Nanobody design against TonB

The target is the protein TonB from Catalinimonas alkaloidigena, possibly a single domain of it.

Target sequence: MPEPVGGKAAFGNYLSKTLTYPKLARKEKIQGRVFVEFIVEKDGSLTNARIVKGIGGGCDEEALKAINASSPWIPGKHEGTLTRVRMIIPITFTL

Starting nanobody, numbered sequentially along the chain: QVQLQESGGGLVQPGGSLRLSCAASGTTVSTSNLGWYRQAPGKERELVASILPSGPTYYAESVEGRFTISRDNVKNTLYLQMNSLKPEDTAMYYCRDFTSKSWGQGTQVTVSS

The predicted pose of the binder on its target:
Amino acid sequence: MPEPVGGKAAFGNYLSKTLTYPKLARKEKIQGRVFVEFIVEKDGSLTNARIVKGIGGGCDEEALKAINASSPWIPGKHEGTLTRVRMIIPITFTL
Amino acid sequence: QVQLQESGGGLVQPGGSLRLSCAASGTTVSTSNLGWYRQAPGKERELVASILPSGPTYYAESVEGRFTISRDNVKNTLYLQMNSLKPEDTAMYYCRDFTSKSWGQGTQVTVSS
């Protein structure tokens, strides 16, 4: 399975430093998980990033930008061979 | 506009070493997700190594222990130190800035006796 470079801990730190809680979402007290779908290509690049389930308030756009800027990921393997993998990752917004 | 210029390739004997450089402009090496790719004739392009601004690195299994990615923030340059080179390392090597999705023009590394 693909992983972000540096593993889950580094990705979590990246998100905490990169995500900006949108002013509208903070004002309206919008919280939750934004689910982002993307493909990790055989070369570690990310393609076809899109929101599968959002929470609005600008959070969806922030999550999408953060995922796109997180390249590269460690490519997936199937039986030893690099393969394209579709991922769905939750991005959590909590006040 | 982001521009990346690789240098340092050449012909080297098996077991030898080379240091590739990628001079960057239009982007800041210290804050960018950067990496080295290679493509041998008839093969797909392969991610060789990457480095995040926060420090974490990745290396392909085929090069781990032999290659070291690093950067010089003053010179705004990304490096790949390649030691214990093998004929299978022969390829065109490309620098990539993942943020801008920019590529360099490549530098050829040929490992042959």

All structures and binding outcomes here are computational predictions, and none comes from an experiment.

Round 1. Put simply, F98->A is predicted to make the nanobody stick less tightly. In the starting design, F98 in CDR3 lays its ring against target S71 and P72, a good match because proline stacks well with aromatics. A methyl group probably cannot cover that surface, and the variant cannot be placed reliably. The starting design remains the current lead.

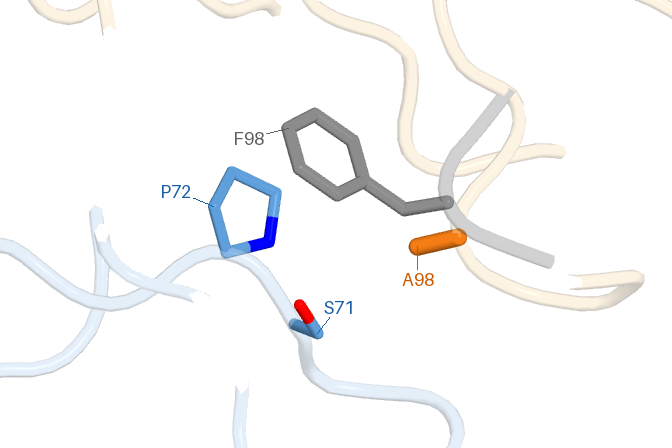
F98->A beside target S71 and P72, with the old side chain gray, the new one orange and the target's residues blue. Only one of the repeated predictions is pictured each time, with dashes for its possible hydrogen bonds; the text counts only contacts that most of the models share.

Round 2. For T57->V/F98->L, the computed verdict is an impaired binder. T57 in CDR2 only grazes target V5, while leucine at 98 keeps the hydrophobic character but gives up the flat ring. No dependable binding mode emerges. I suspect the F98 mutation, though this pair cannot separate the two.

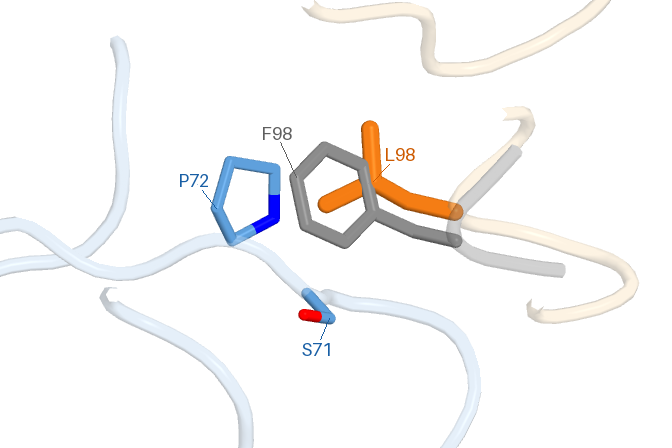
F98->L next to target S71 and P72.

Round 3. In the F98->Y variant, the predicted hold on the target is weaker. Tyrosine keeps the ring that meets target S71 and P72 and adds only a hydroxyl, yet the placement becomes uncertain. Aromaticity alone seems insufficient, perhaps because the hydroxyl lacks room or a partner.

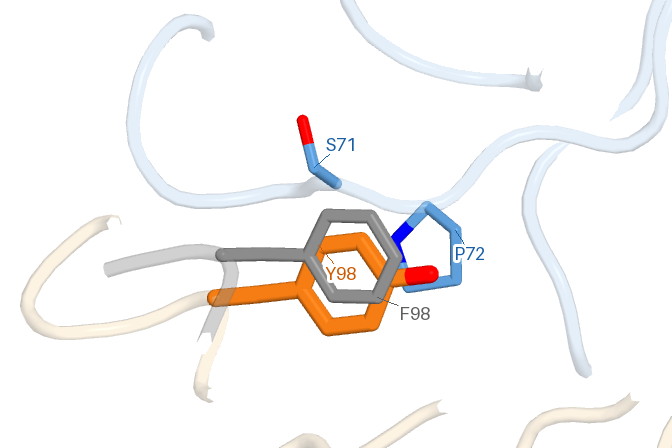
F98->Y with target S71 and P72.

Round 4. S50->L is expected to make the nanobody stick more tightly. This CDR2 serine hardly reaches target V5 and P72, whereas leucine sits against both, plausibly filling a nonpolar gap. Elsewhere, binder N33 gains target P72, binder L47 meets target P75, and binder R96 forms a salt bridge with target D43, although binder Y58 lets go of target V5. This becomes the current lead.

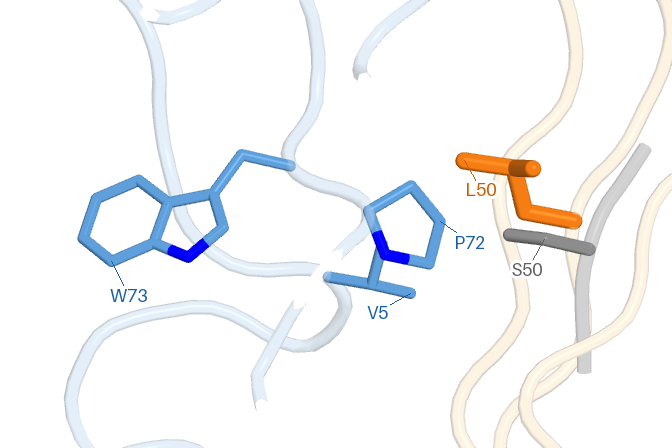
S50->L among target V5, P72 and W73.

Round 5. With L52->M, the prediction is a greatly improved binder. Leucine at this CDR2 position contacts target V5; methionine keeps that contact and also reaches target P72. Its longer, flexible, unbranched chain probably follows this nonpolar surface more closely. M52 joins L50 in the current lead.

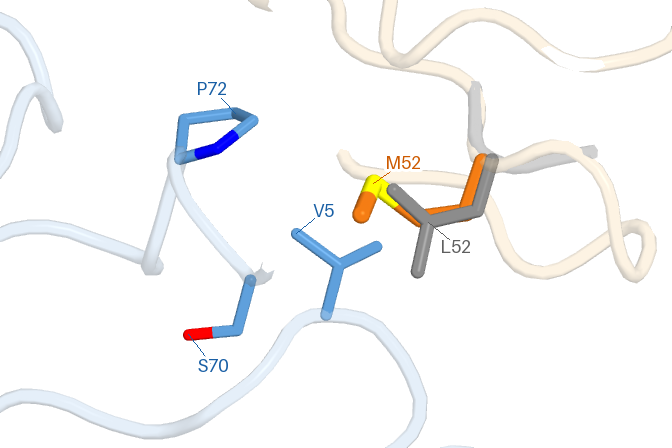
L52->M near target V5, S70 and P72.

Round 6. In the L50->N/F98->S variant, the modelled hold is much weaker. N50 keeps target P72 but loses V5, and S98 only brushes target S71 and P72. Binder N33 no longer nestles against those two, and framework Y37 loses its hydrogen bond to the target's D43 backbone. New contacts from binder E44, L47 and Y58 do not compensate. Smaller polar groups probably cover the nonpolar patch poorly, but neither mutation can be blamed alone.

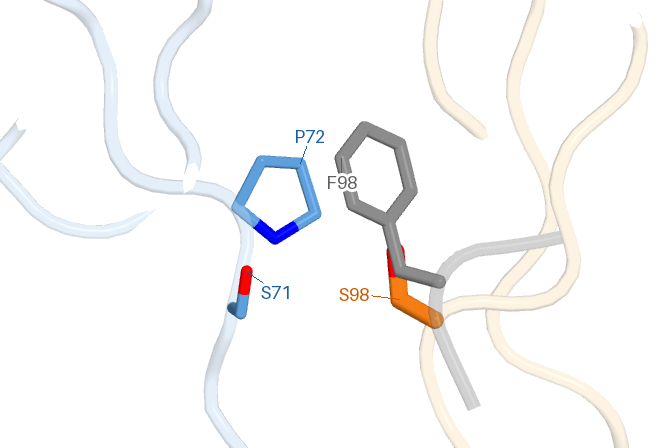
F98->S opposite target S71 and P72.

Round 7. N33->L/P56->F/T57->V is predicted to make the nanobody stick far less tightly. N33 in CDR1 hydrogen-bonds to the backbone of target A69 and S71, which a leucine side chain cannot do. In CDR2, phenylalanine adds bulk where P56 lies against target V5 and G6, and position 57 is marginal. The binding mode is unresolved, and the cause could be any of these.

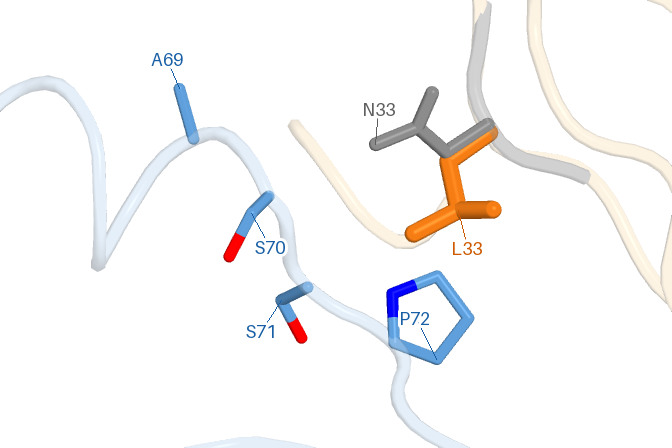
N33->L by target A69, S70, S71 and P72, with the variant laid onto the earlier design's pose.

Round 8. For Y58->L, the computed verdict is a severely impaired binder. Y58 in CDR2 rests against target I74. Leucine might seem a natural partner for isoleucine, but no trustworthy complex results, which suggests that a flat ring matters more here than hydrophobicity alone.

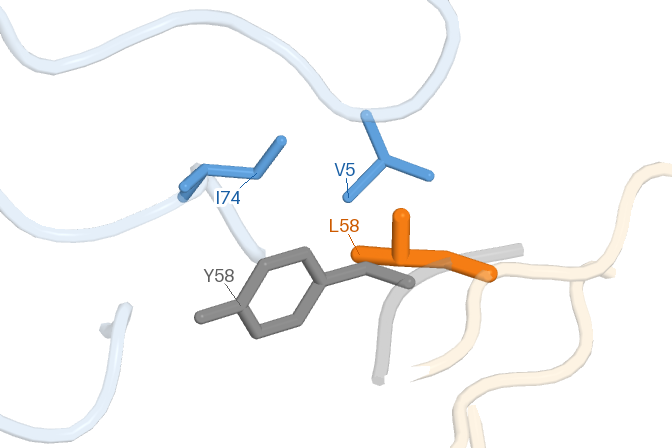
Y58->L alongside target V5 and I74.

Round 9. In the F98->N variant, the expected hold is far weaker. A small polar amide replaces the ring over target S71 and P72, and the nanobody finds no well-defined position. Together with the alanine and tyrosine results, this points to a need for both the shape and the nonpolar character of phenylalanine.

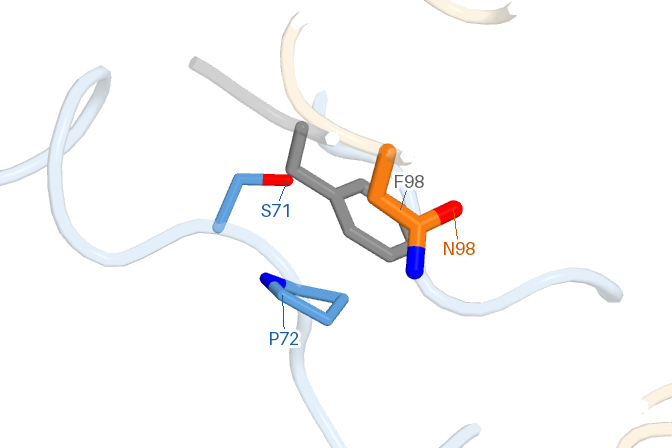
F98->N facing target S71 and P72.

Round 10. Put simply, P56->R makes the modelled nanobody stick much less tightly. The compact proline sits close to target V5 and G6, while the arginine variant has no reliable placement. A long, charged side chain may be hard to accommodate so near the target's backbone.

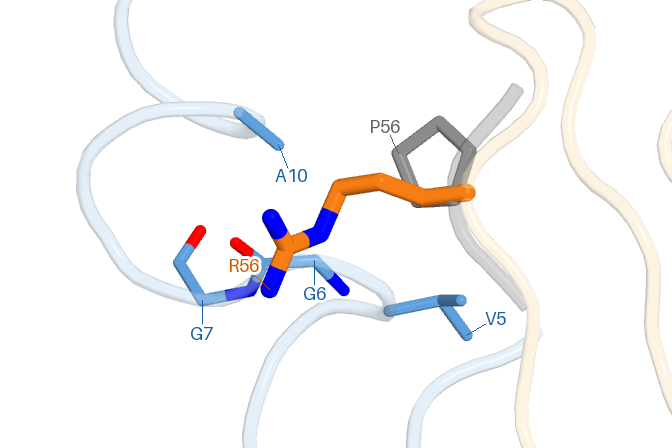
P56->R near target V5, G6, G7 and A10, with the variant laid onto the earlier design's pose.

Round 11. N33->K gives a badly impaired binder in the prediction. Like asparagine, lysine hydrogen-bonds to the backbone of target A69 and S71 and lies against S71 and P72. The only loss is between binder F98 and target S71, which hardly explains so large a drop. Burying a charge may be costly even when the hydrogen bonds survive.

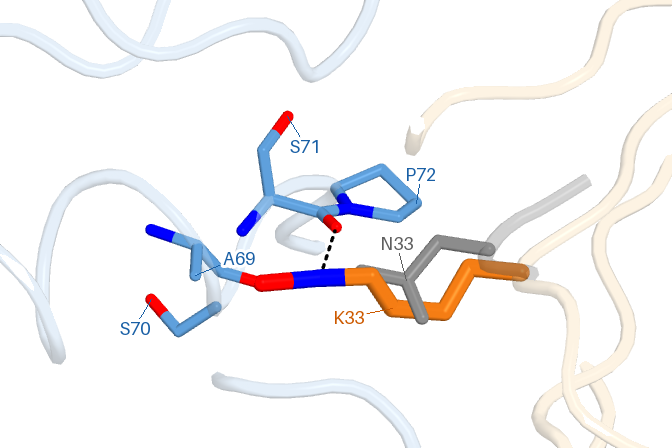
N33->K with target A69, S70, S71 and P72.

Round 12. In the P56->S/Y58->H variant, the predicted hold is stronger. S56 keeps target V5 but gives up G6, and H58 meets target I74 as tyrosine did. The contacts do not explain the gain, and neither mutation can claim it alone, though the result fits a small residue at 56 and a flat ring at 58. Both enter the current lead.

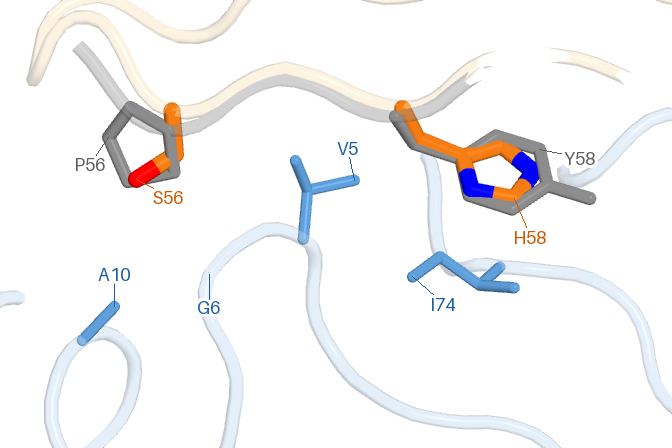
P56->S/Y58->H beside target V5, G6, A10 and I74.

Round 13. L50->M/F98->W is expected to make the nanobody stick far less tightly. In the current lead, L50 covers target V5 and P72, and F98 touches target S45 as well as S71 and P72. Both replacements stay hydrophobic, yet the pose becomes uncertain. The larger indole may crowd its site, or methionine may fit position 50 less well.

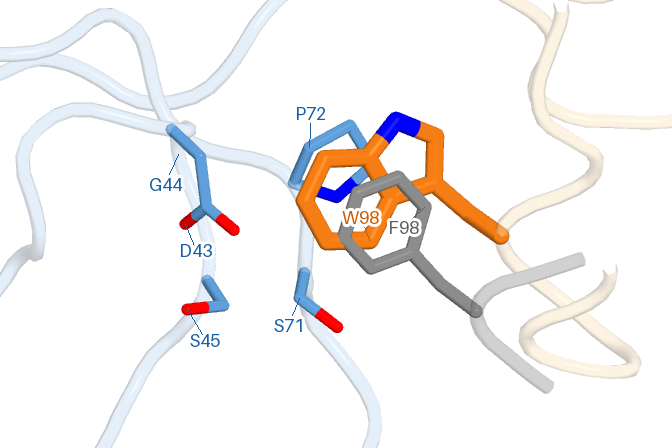
F98->W among target D43, G44, S45, S71 and P72.

Round 14. For T28->I/T57->I/S100->R, the computed verdict is an improved binder. Positions 28 in CDR1 and 100 in CDR3 make no persistent target contact before or after, and I57 skims target V5 just as threonine did. The contacts offer no explanation and single out no mutation. All three are carried into the current lead.

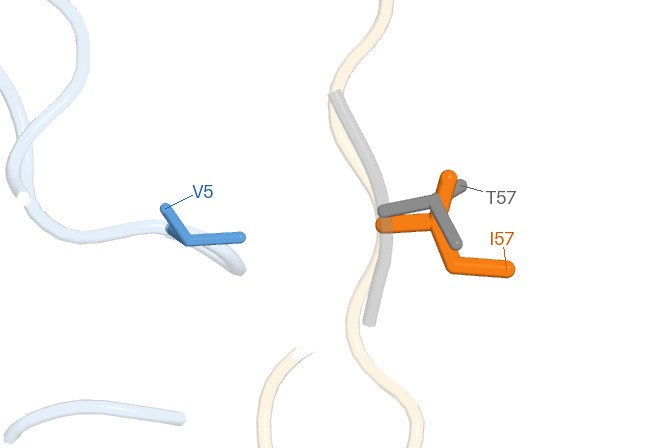
T57->I next to target V5.

Round 15. In the N33->S/H58->V/F98->L variant, the modelled hold is much weaker. The nanobody also binds in a different pose. S33 loses the backbone hydrogen bonds to target A69 and S71 and only grazes V5 and I74. V58 moves from target I74 to L82, and L98 keeps target P72 but trades S45 and S71 for V5. Changing several anchors together probably removes what fixed the orientation.

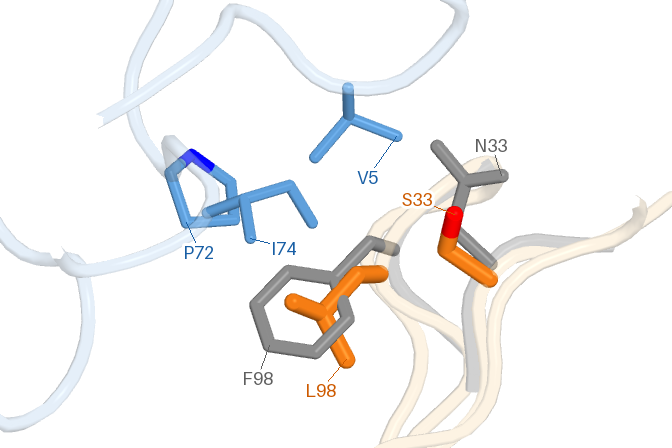
F98->L and N33->S with target V5, P72 and I74, the old binder laid onto the new pose.

Round 16. N33->Q/L50->F/S56->E is predicted to make the nanobody stick much less tightly. Glutamine lengthens the amide that meets the backbone of target A69 and S71, phenylalanine adds bulk over target V5 and P72, and glutamate brings a charge next to V5. No dependable complex forms in the model. Crowding is plausible, but I cannot assign it to one site.

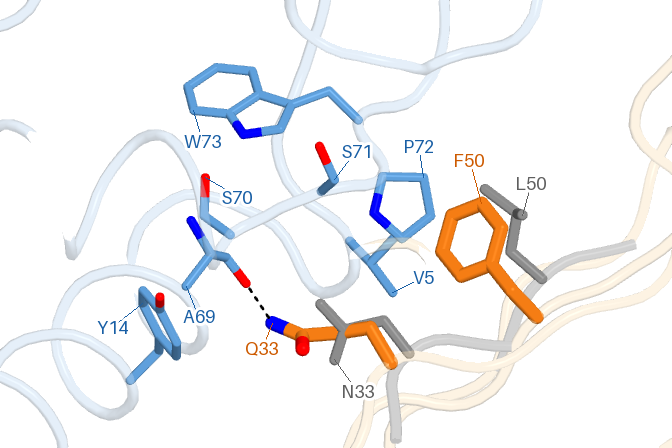
N33->Q and L50->F near target V5, A69, S71, P72 and W73.

Round 17. With N33->D/R96->T/F98->D, the expected result is a severely impaired binder. Aspartate at 33 cannot normally donate hydrogen bonds to backbone carbonyls, threonine at 96 in CDR3 cannot form the salt bridge to target D43, and aspartate at 98 puts a charge against target P72. The binding mode is left undefined, and any of these could be responsible.

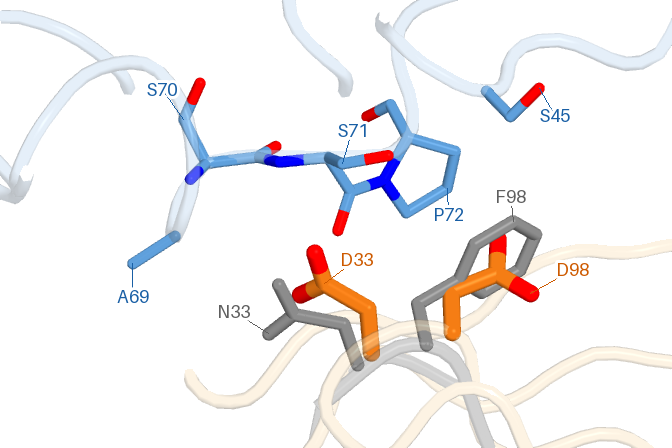
N33->D and F98->D by target S45, A69, S71 and P72, with the variant laid onto the earlier design's pose.

Round 18. In the M52->L variant, the predicted hold is weaker. The restored leucine keeps target V5 but loses P72, and binder N33 picking up P72 does not make up for it. This mirrors round 5 and supports the inference that methionine's reach is what counts. M52 stays.

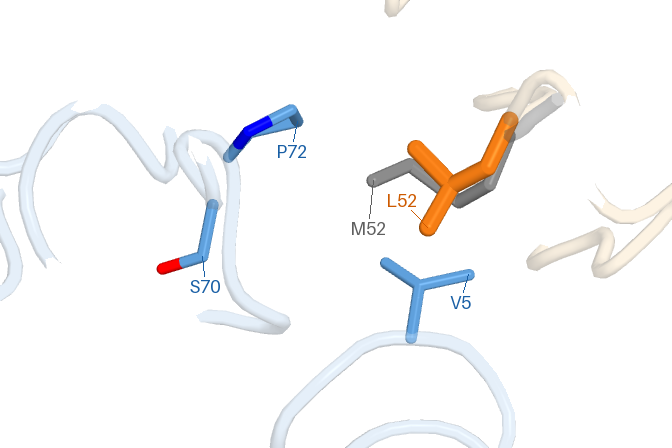
M52->L beside target V5, S70 and P72.

Round 19. Put simply, I57->N is predicted to leave the nanobody sticking about as tightly as before. Both residues make only glancing contact with target V5, so polarity seems to matter little here. The current lead keeps I57.

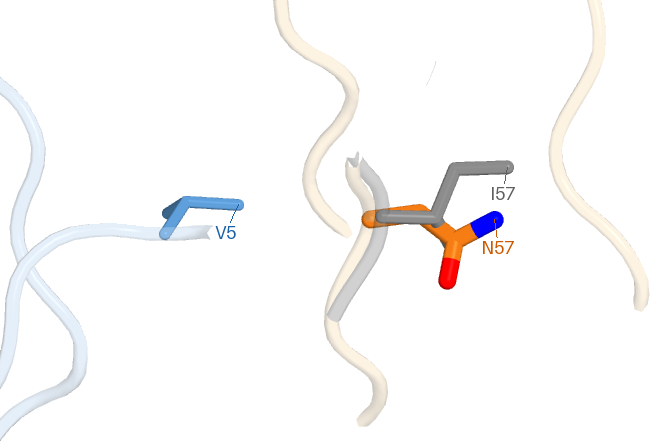
I57->N alongside target V5.

The best design is the one from round 14, carrying T28->I/S50->L/L52->M/P56->S/T57->I/Y58->H/S100->R. It is predicted to bind far better than the starting nanobody, and its interface is modelled with confidence.

Final sequence: QVQLQESGGGLVQPGGSLRLSCAASGTIVSTSNLGWYRQAPGKERELVALIMPSGSIHYAESVEGRFTISRDNVKNTLYLQMNSLKPEDTAMYYCRDFTRKSWGQGTQVTVSS

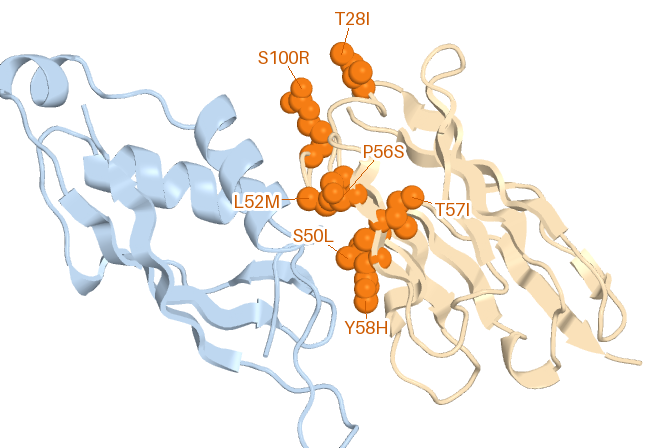
The whole final complex, with the target pale blue, the binder pale orange and the side chains that differ from the start as orange spheres.

Against this target, the predictions favor well-fitted nonpolar cover of the loop residues V5 and P72. On the binder, that means leucine at 50 and methionine at 52, each reaching both, and phenylalanine at 98 against target S45, S71 and P72. They also favor a neutral asparagine at binder 33 for the backbone of target A69 and S71, a small residue at 56 beside target V5, and a flat ring such as histidine at 58 against target I74.

Around this core, the final model has salt bridges from binder R96 to target D43, binder E44 to target K42 and binder E61 to target K77. Binder Y37 hydrogen-bonds to the target's D43 backbone, and binder L47 rests on target P75. None of these was mutated alone, so their individual weight is unknown. Binder position 57 looks permissive, and the roles of 28 and 100 remain unexplained.

The predictions argue against long, charged side chains at binder 33 or 56, an aliphatic residue at 58, and replacing F98, even with tyrosine.